# Shaping a minibinder for a Corynebacterium DUF559 protein

A tryptophan sits in a helix of the target, a DUF559 domain-containing protein from Corynebacterium, and offers its broad ring to a site that also contains prolines, valines and arginines. The structures and binding effects described here all come from prediction, with no laboratory measurement behind them.

Target sequence: MGYQGHALDSDIIRQWSASTRVHRTIRPDTLENHCGRARGVRADAFTDVGGFWIPTAAVRNAGVVKLGAREHPRGIAYDLEALTRARLTHLAHPGWTGAAWSAASVWGLPYFCDDADTCVLSGGDRRIAAHAGETTRHRRAGWMTDLPSVVNVDPEFPRLQVTSPVLTIIHCLRSLRSGEHSWSVLPGTGMDDVTVRSVQFIDAACQLFSIDPVLLVDACAGLYPRRDLRRMVSFADRGGESPMETFLRLQIYGLFGSEVADRFIPQLVVCSDGTTSDPVHTGERVTGRVAARVDLGCAEWKLALQYDGADHLARNRRDTDSRIGAELANLGWHVLRLTYGHLKEPELLRRTLADGIMLARRRLR

Starting 79-residue minibinder: MYKVEVDVKGDSAFIELRDLDGDEDEVLEKEVLLKHRNWSDEIKQATLAIPFKFNGKLMSVWLFLNEDNEIIQKNLVPL

This is the structural model for those sequences.
């Protein structure tokens, strides 16, 4: 029980943090030229993966790989990022189309993809293990729809074919529904894990593609159970800029209900003149000087919720954060800095937010 | 048939969409913030999606920007 908590924490932080999509070691012009010592390549600098030489520095850390395998239905450990695996699959089979999590990775989704199976449209619904410890899922061309493949999505591999944005979303949502892919979920939302994962995914994907989540209800008609999709979309908000922010919003809903949760606007802008704006949802242009863009903001209560992740501390933004905090305070805002510890312990979050709401409301009287 | 023009000014990308098959020149303007671009250190480029609706079908302009936010390429893709 206790030791599982540490592994869970590591898994959550990894899966809900943006992955590095940058892979400086794979380019179209050089993969076939990495053929060992015949070309002066140092063997200790490269690792053989499926007949390709991959720079060893690009192989994922073994601890990360073991954590990913824990969630995989067959315990598969992927030592390469999803984008890299999709590119290598394309080079080996140029006529195949990336689908589901492979397509999502190629489109640039920065979360969830790296531990998912590679998925292609290649003419069959059979899984084929292409390499030791790797699973490639094969689907018929025209799976779910007969939409044409899209090219010129990956600038480094212009002929790499992927499914369209909406079809990619449908594939990924069905993957989550079936349990083909999953990740750990913290408690406190009152929602089942598939719903939480799906809302986290919808927020991220709709932000990537700049679409309103409500579009998915009609676009996925007949391809996903409509009632379930409507429920997931009702919780979705493309203003959420990370799975952590999405989860915080869902926890507030679970702990306080919709009346409280709906007052908090993702990525609310607070201007130096004391006004607020919501450009994400209204489309209105921000014309004043921005004092802060808060993760979740309630203008009525002048209450901001800021998630303080480890990435903020690693980037050494303390001076910037202090300046923003002081400016918000001078504008009469109460700022709650929330951490992973609050997300992990719902009753701590409940008390912290309840106290923060009470204090903020007293100050406005 | 549409003509798609894109201009980058300040922290925004501005899209003009003209229906060349319509009775009159109809120009649809749309603004998207550059902060929503997806940057890649691997190729020193960013991508940015600008969705719209054309003849009842959902489409997107998929932009490629360099590190100075100059437009390298734009693709019209089905959404």
């Amino acid at each position: 029980m206790g030791y599982q908590g540490h592994a869970l924490d590591s898994d959550i932080i990894r899966q809900w943090s943006a992955s590095t999509r940058v892979h400086r070691t794979i380019r179209p012009d050089t993969l076939e030229n990495h053929c060992g010592r015949a070309r002066g390549v140092r063997a200790d600098a490269f690792t053989d993966v499926g007949g390709f030489w991959i720079p060893t520095a690009a192989v994922r850390n073994a601890g990360v790989v073991k954590l990913g395998a824990r969630e995989h239905p067959r315990g598969i450990a992927y030592d390469l990022e999803a984008l890299t695996r999709a590119r290598l699959t394309h080079l080996a089979h140029p006529g195949w189309t990336g689908a589901a999590w492979s397509a999502a990775s190629v489109w640039g989704l920065p979360y969830f993809c790296d531990d998912a199976d590679t998925c292609v449209l290649s003419g069959g619904d059979r899984r084929i293990a292409a390499h030791a410890g790797e699973t490639t899922r094969h689907r018929r061309a025209g799976w779910m729809t007969d939409l044409p493949s899209v090219v010129n999505v990956d600038p480094e591999f212009p002929r790499l074919q992927v499914t369209s944005p909406v079809l990619t979303i449908i594939h990924c949502l069905r993957s989550l529904r079936s349990g083909e892919h999953s990740w750990s979920v913290l408690p406190g939302t009152g929602m089942d894990d598939v719903t939480v994962r799906s809302v986290q995914f919808i927020d991220a994907a709709c932000q990537l593609f700049s679409i309103d989540p409500v579009l998915l209800v009609d676009a996925c008609a007949g391809l996903y159970p409509r009632r379930d999709l409507r429920r997931m979309v009702s919780f979705a908000d493309r203003g959420g800029e990370s799975p952590m922010e999405t989860f915080l919003r869902l926890q507030i809903y679970g702990l306080f209900g919709s009346e409280v949760a709906d007052r908090f606007i993702p990525q609310l802008v607070v201007c130096s003149d004391g006004t607020t704006s919501d450009p994400v949802h209204t489309g209105e242009r921000v014309t004043g000087r921005v004092a802060a863009r808060v993760d979740l903001g309630c203008a009525e209560w002048k209450l901001a919720l800021q998630y303080d992740g480890a990435d903020h501390l690693a980037r050494n933004r303390r001076d910037t954060d202090s300046r923003i905090g002081a400016e918000l305070a001078n504008l009469g805002w109460h700022v709650l800095r929330l951490t992973y510890g609050h997300l992990k312990e719902p009753e701590l979050l409940r008390r912290t937010l309840a106290d923060g709401i009470m204090l903020a409301r007293r100050r406005l009287r | 048939m549409y003509k798609v023009e894109v201009d980058v000014k300040g922290d925004s990308a501005f899209i003009e969409l003209r229906d060349l098959d319509g009775d009159e020149d109809e120009v649809l303007e749309k603004e998207v913030l550059l902060k929503h671009r997806n940057w890649s250190d691997e190729i020193k480029q960013a991508t940015l999606a600008i969705p719209f609706k054309f003849n009842g079908k959902l489409m997107s302009v998929w932009l490629f920007l360099n590190e100075d936010n100059e437009i390298i390429q734009k693709n019209l893709v089905p959404l």

That tryptophan is the target's W107, and at the start the binder's W62 rests against it. Each variant is compared with the parent sequence, the best design up to that point.

## F64M

What happens when methionine replaces F64 in the binder's sixth strand? Predicted binding is about the same, and the parent sequence stays. The phenylalanine lies against the target's P155, and so does the methionine, while binder I43 picks up target H23. A flexible nonpolar chain can apparently stand in for the ring.

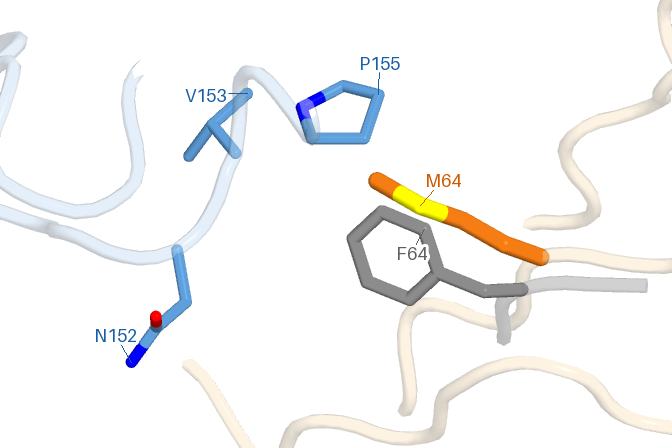
F64M beside target N152, V153 and P155, with the old side chain gray, the new one orange and target residues blue. In every panel, a dashed line is a polar contact in that particular model; the discussion ignores those that don't recur across predictions.

## W62Q

How does glutamine fare in place of W62, on the same strand? The result is a predicted loss. The parent sequence sets this tryptophan against target W107, whereas the variant cannot be placed on the target with confidence. A smaller, polar amide is probably a poor partner for that aromatic surface.

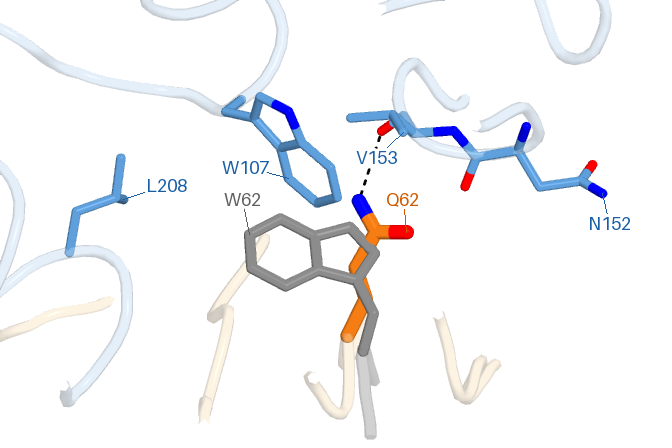
W62Q with target W107, N152, V153 and L208.

## V77K

What does lysine do at V77, in the binder's seventh strand? Its predicted effect is negative. Valine makes a nonpolar contact with target V150, and with lysine no reliable binding arrangement emerges. The likely cost is bringing a charge into greasy surroundings.

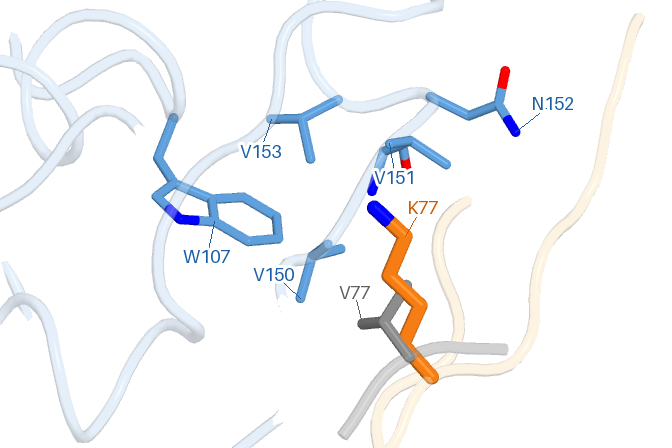
V77K overlaid on the parent pose, with target W107 and V150 through V153.

## I50E

And a charge at I50, in a binder loop? Glutamate brings a predicted gain, and I50E is carried forward. Isoleucine has no consistent partner, but glutamate forms a salt bridge with target R238, a plausible source of the improvement.

The binder also shifts. Its K35, R37 and W39 now meet target Q207, P110 and W107, respectively, while its A49 gives up contact with target F209 and a backbone hydrogen bond to S210.

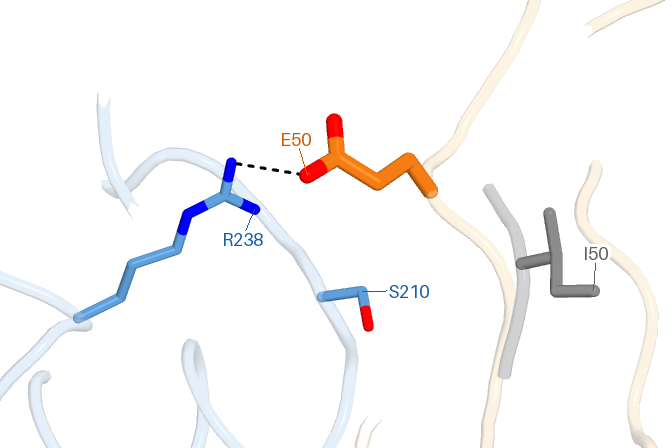
I50E with target S210 and R238.

## R37E

What follows from reversing the charge of R37, in the binder's third strand? A large predicted loss follows. Arginine lies against target P110 and L208, while glutamate holds no lasting contact and the binder adopts a different pose. Arginine's long chain may matter as packing material, although this mutation cannot separate shape from charge.

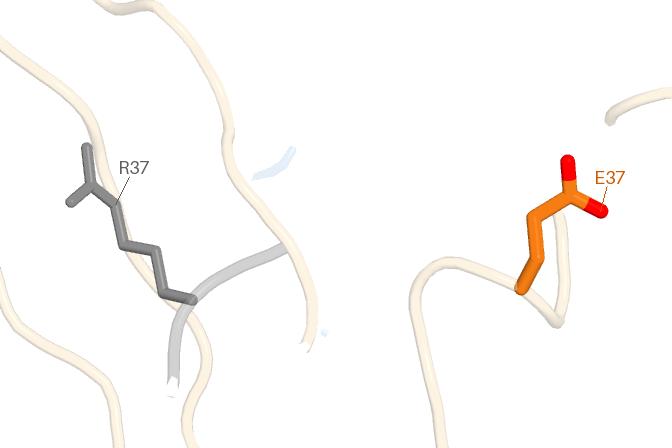
R37E, with the parent binder overlaid on the new pose and no target residue near enough to draw.

## Q73T

Does it matter if Q73, in the binder's seventh strand, becomes threonine? The predicted effect is strongly negative. Glutamine only grazes target N152, yet the variant has no dependable placement. So slight a contact does not explain so large a loss.

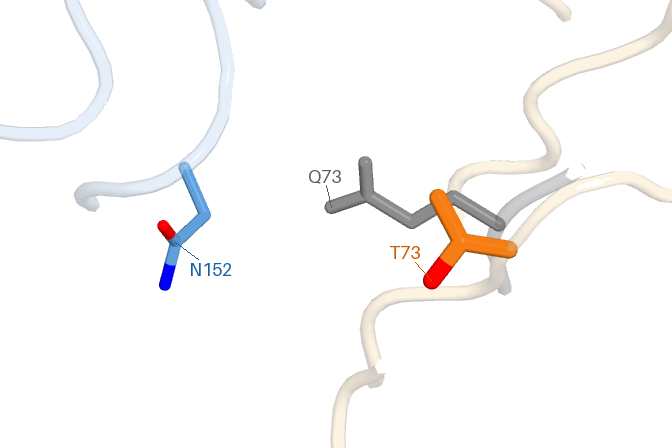
Q73T beside target N152.

## W62M

How does methionine compare with tryptophan at binder position 62? The prediction is essentially level, so W62 remains. Tryptophan touches target W107 and V153 and donates a hydrogen bond to the V153 backbone. Methionine retains only W107.

As the pose shifts, binder V77 trades target V150 for W107 and P165, and binder R37 and L79 stop packing against target P110 and V166, respectively. Taken with W62Q, this suggests that nonpolar contact with W107 matters more than the ring or its hydrogen bond.

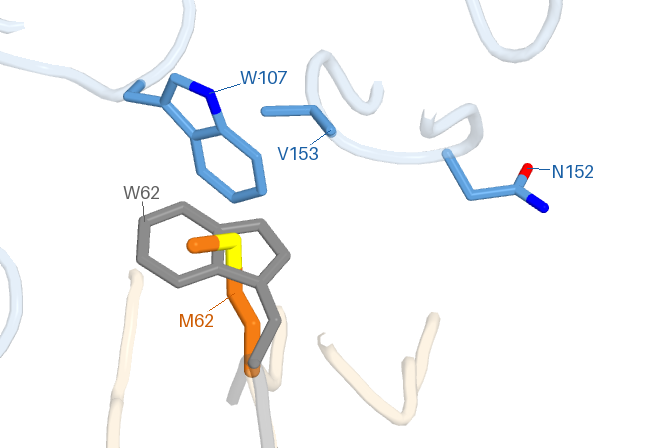
W62M with target W107, N152 and V153.

## W39F

What if the binder's loop residue W39 stays aromatic but shrinks to phenylalanine? The variant shows a large predicted loss. Tryptophan spans target W107, G108 and P155, and without it the binder's position is uncertain. A single ring may be too small to cover that patch.

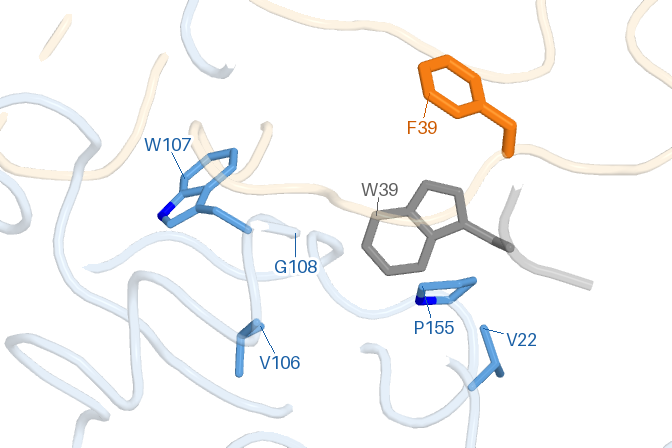
W39F overlaid on the parent pose, with target V22, V106, W107, G108 and P155.

## N38P

What comes of proline at N38, where the binder's third strand ends? The predicted effect is positive, and N38P joins the parent sequence. Neither residue keeps contact with the target, but the pose shifts. Binder L33 meets target R285, binder K35 hydrogen bonds to target S210, and binder W62 reaches target L208. In exchange, binder K35, R37 and L48 lose their packing against target Q207, P110 and F209, respectively.

Proline restricts the backbone, so it may act by setting the shape of the chain between R37 and W39.

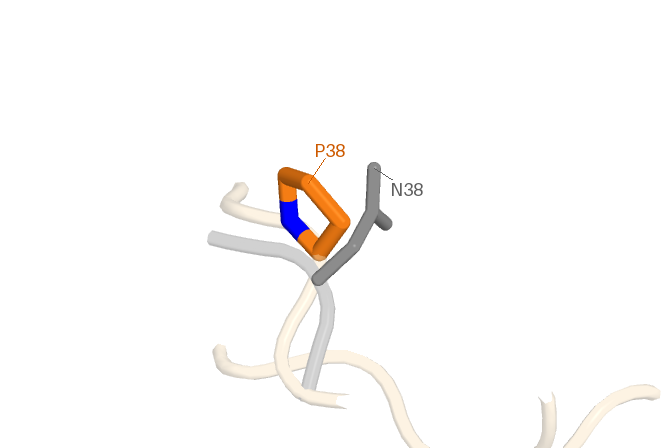
N38P, with no target residue near enough to draw.

## F64V

How does the binder respond to valine at F64? This mutation gives a predicted loss. Phenylalanine now covers target V153 and P155, and valine reaches only P155. Binder K35 also loses its hydrogen bond to target S210, and binder W62 parts from target L208 and F209. Since methionine is tolerated in an earlier parent sequence, reach seems more important here than aromaticity.

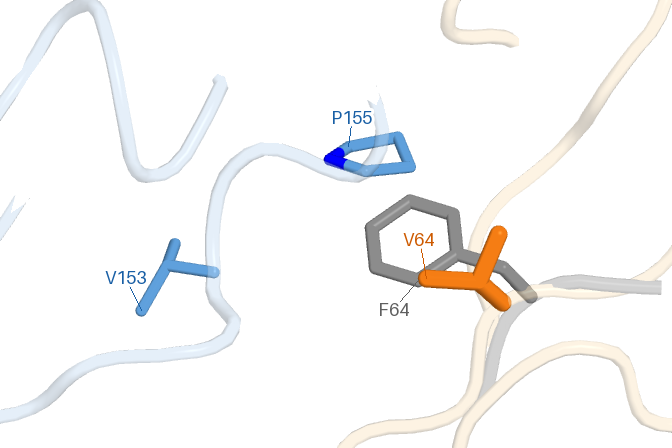
F64V with target V153 and P155.

## E29R

What about switching E29, in the binder's third strand, to positively charged arginine? Predicted binding hardly moves, and the mutation is not kept. Neither side chain engages the target consistently, which probably explains why either charge serves.

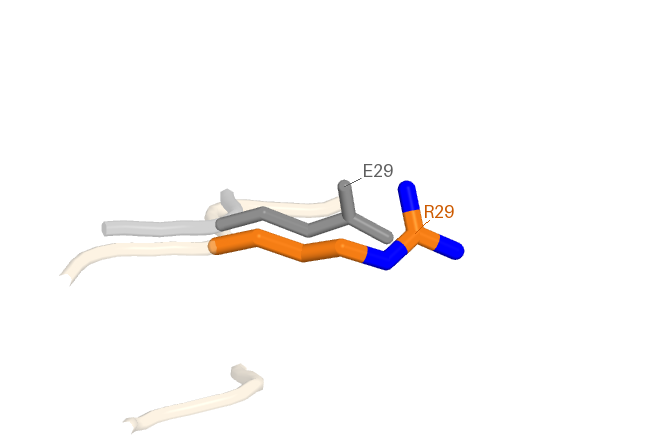
E29R, with no target residue within drawing range.

## H36F and N55K

What do H36F in the binder's third strand and N55K in one of its loops do together? They yield a predicted gain, and both are carried forward. Neither position has a stable target contact before or after. Elsewhere, binder R37 gains a hydrogen bond to the backbone of target W107, while binder L33 leaves target R285 and binder N75 loses a hydrogen bond to the backbone of target V151. The benefit looks indirect, and neither mutation can be credited alone.

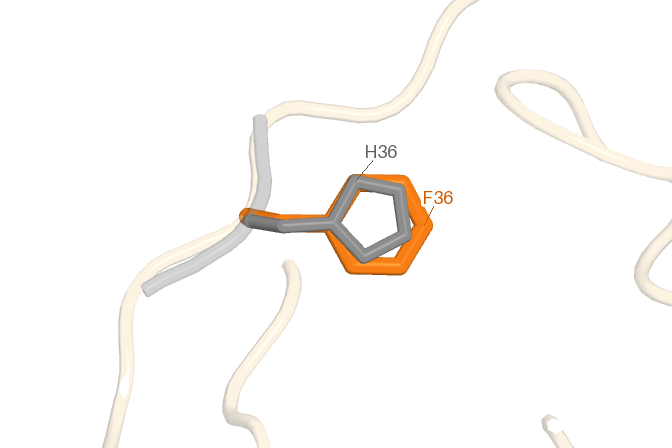
H36F, with no target residue close enough to show.

## L79K

How does lysine fare at L79, the binder's C-terminus? The predicted loss is large. Leucine rests on target P165 while its backbone hydrogen bonds to that of target V166, and the variant finds no convincing pose. Lysine has the same backbone groups, so the nonpolar side chain is probably what seats this end of the chain.

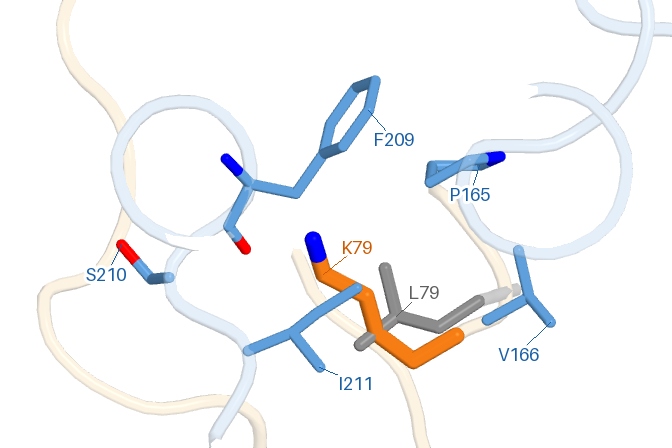
L79K overlaid on the parent pose, with target P165, V166, F209, S210 and I211.

## N75R

What happens when N75, in the binder's seventh strand, grows to arginine? The predicted effect is sharply negative. Asparagine hydrogen bonds to the backbone of target N152, whereas the arginine variant cannot be positioned reliably. Arginine also donates hydrogen bonds, but it may be too long for this close approach.

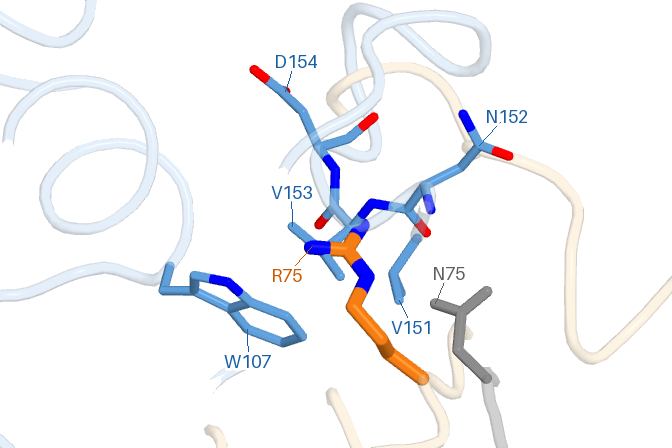
N75R overlaid on the parent pose, with target W107 and V151 through D154.

## E50D

Does shortening the binder's E50 to aspartate make a difference? It produces a large predicted loss. Glutamate pairs with target R238, while aspartate, despite its identical charge, leaves the complex ill defined. Shorter reach may spoil the salt bridge. That is unlikely to be the whole story, because the starting design docks with isoleucine here and no such bridge.

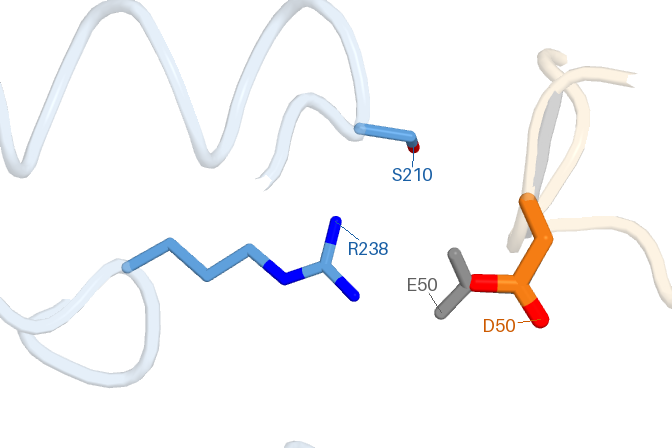
E50D overlaid on the parent pose, with target S210 and R238.

## The design with H36F, N38P, I50E and N55K

The best design carries these four mutations. It shows a large predicted gain over the start, and its interface is modelled with confidence.

Final sequence: MYKVEVDVKGDSAFIELRDLDGDEDEVLEKEVLLKFRPWSDEIKQATLAEPFKFKGKLMSVWLFLNEDNEIIQKNLVPL

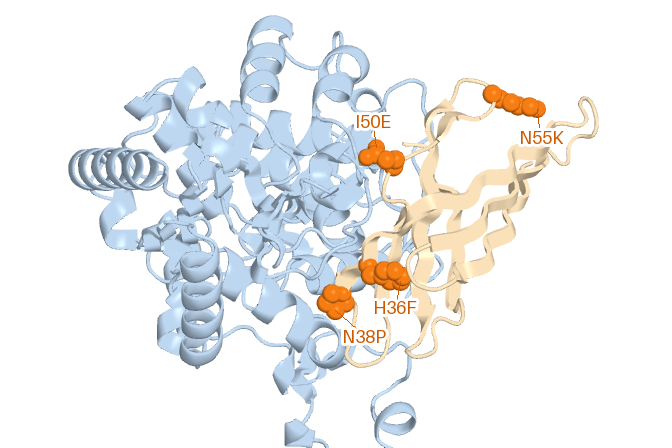
The whole final complex, with the target pale blue, the binder pale orange and side chains that differ from the start as orange spheres.

What, then, does this target want from a binder? The predictions favor nonpolar cover for target W107 and the prolines of the site. Binder W62 lies against target W107, L208 and F209, and binder F64 against target V153 and P155. Both positions suit a large nonpolar side chain, with methionine tolerated at each. Binder W39 also rests on P155, binder V77 on W107 and P165, and binder L79 on P165.

Around this patch, the predictions favor polar groups of suitable length: binder E50 for target R238, binder N75 for the backbone of target N152, and binder R37 for the backbone of target W107. They also favor keeping binder Q73, which ends up against target P155, and, away from direct contact, binder P38 and the F36 and K55 pair. Binder D11 pairs with target R285 and binder K35 hydrogen bonds to target Q207 and S210, though no variant tests either.

The changes to avoid, by these predictions, are lysine at binder positions 77 or 79, glutamine at 62, glutamate at 37, arginine at 75, and the shorter side chains of W39F, E50D, F64V and Q73T.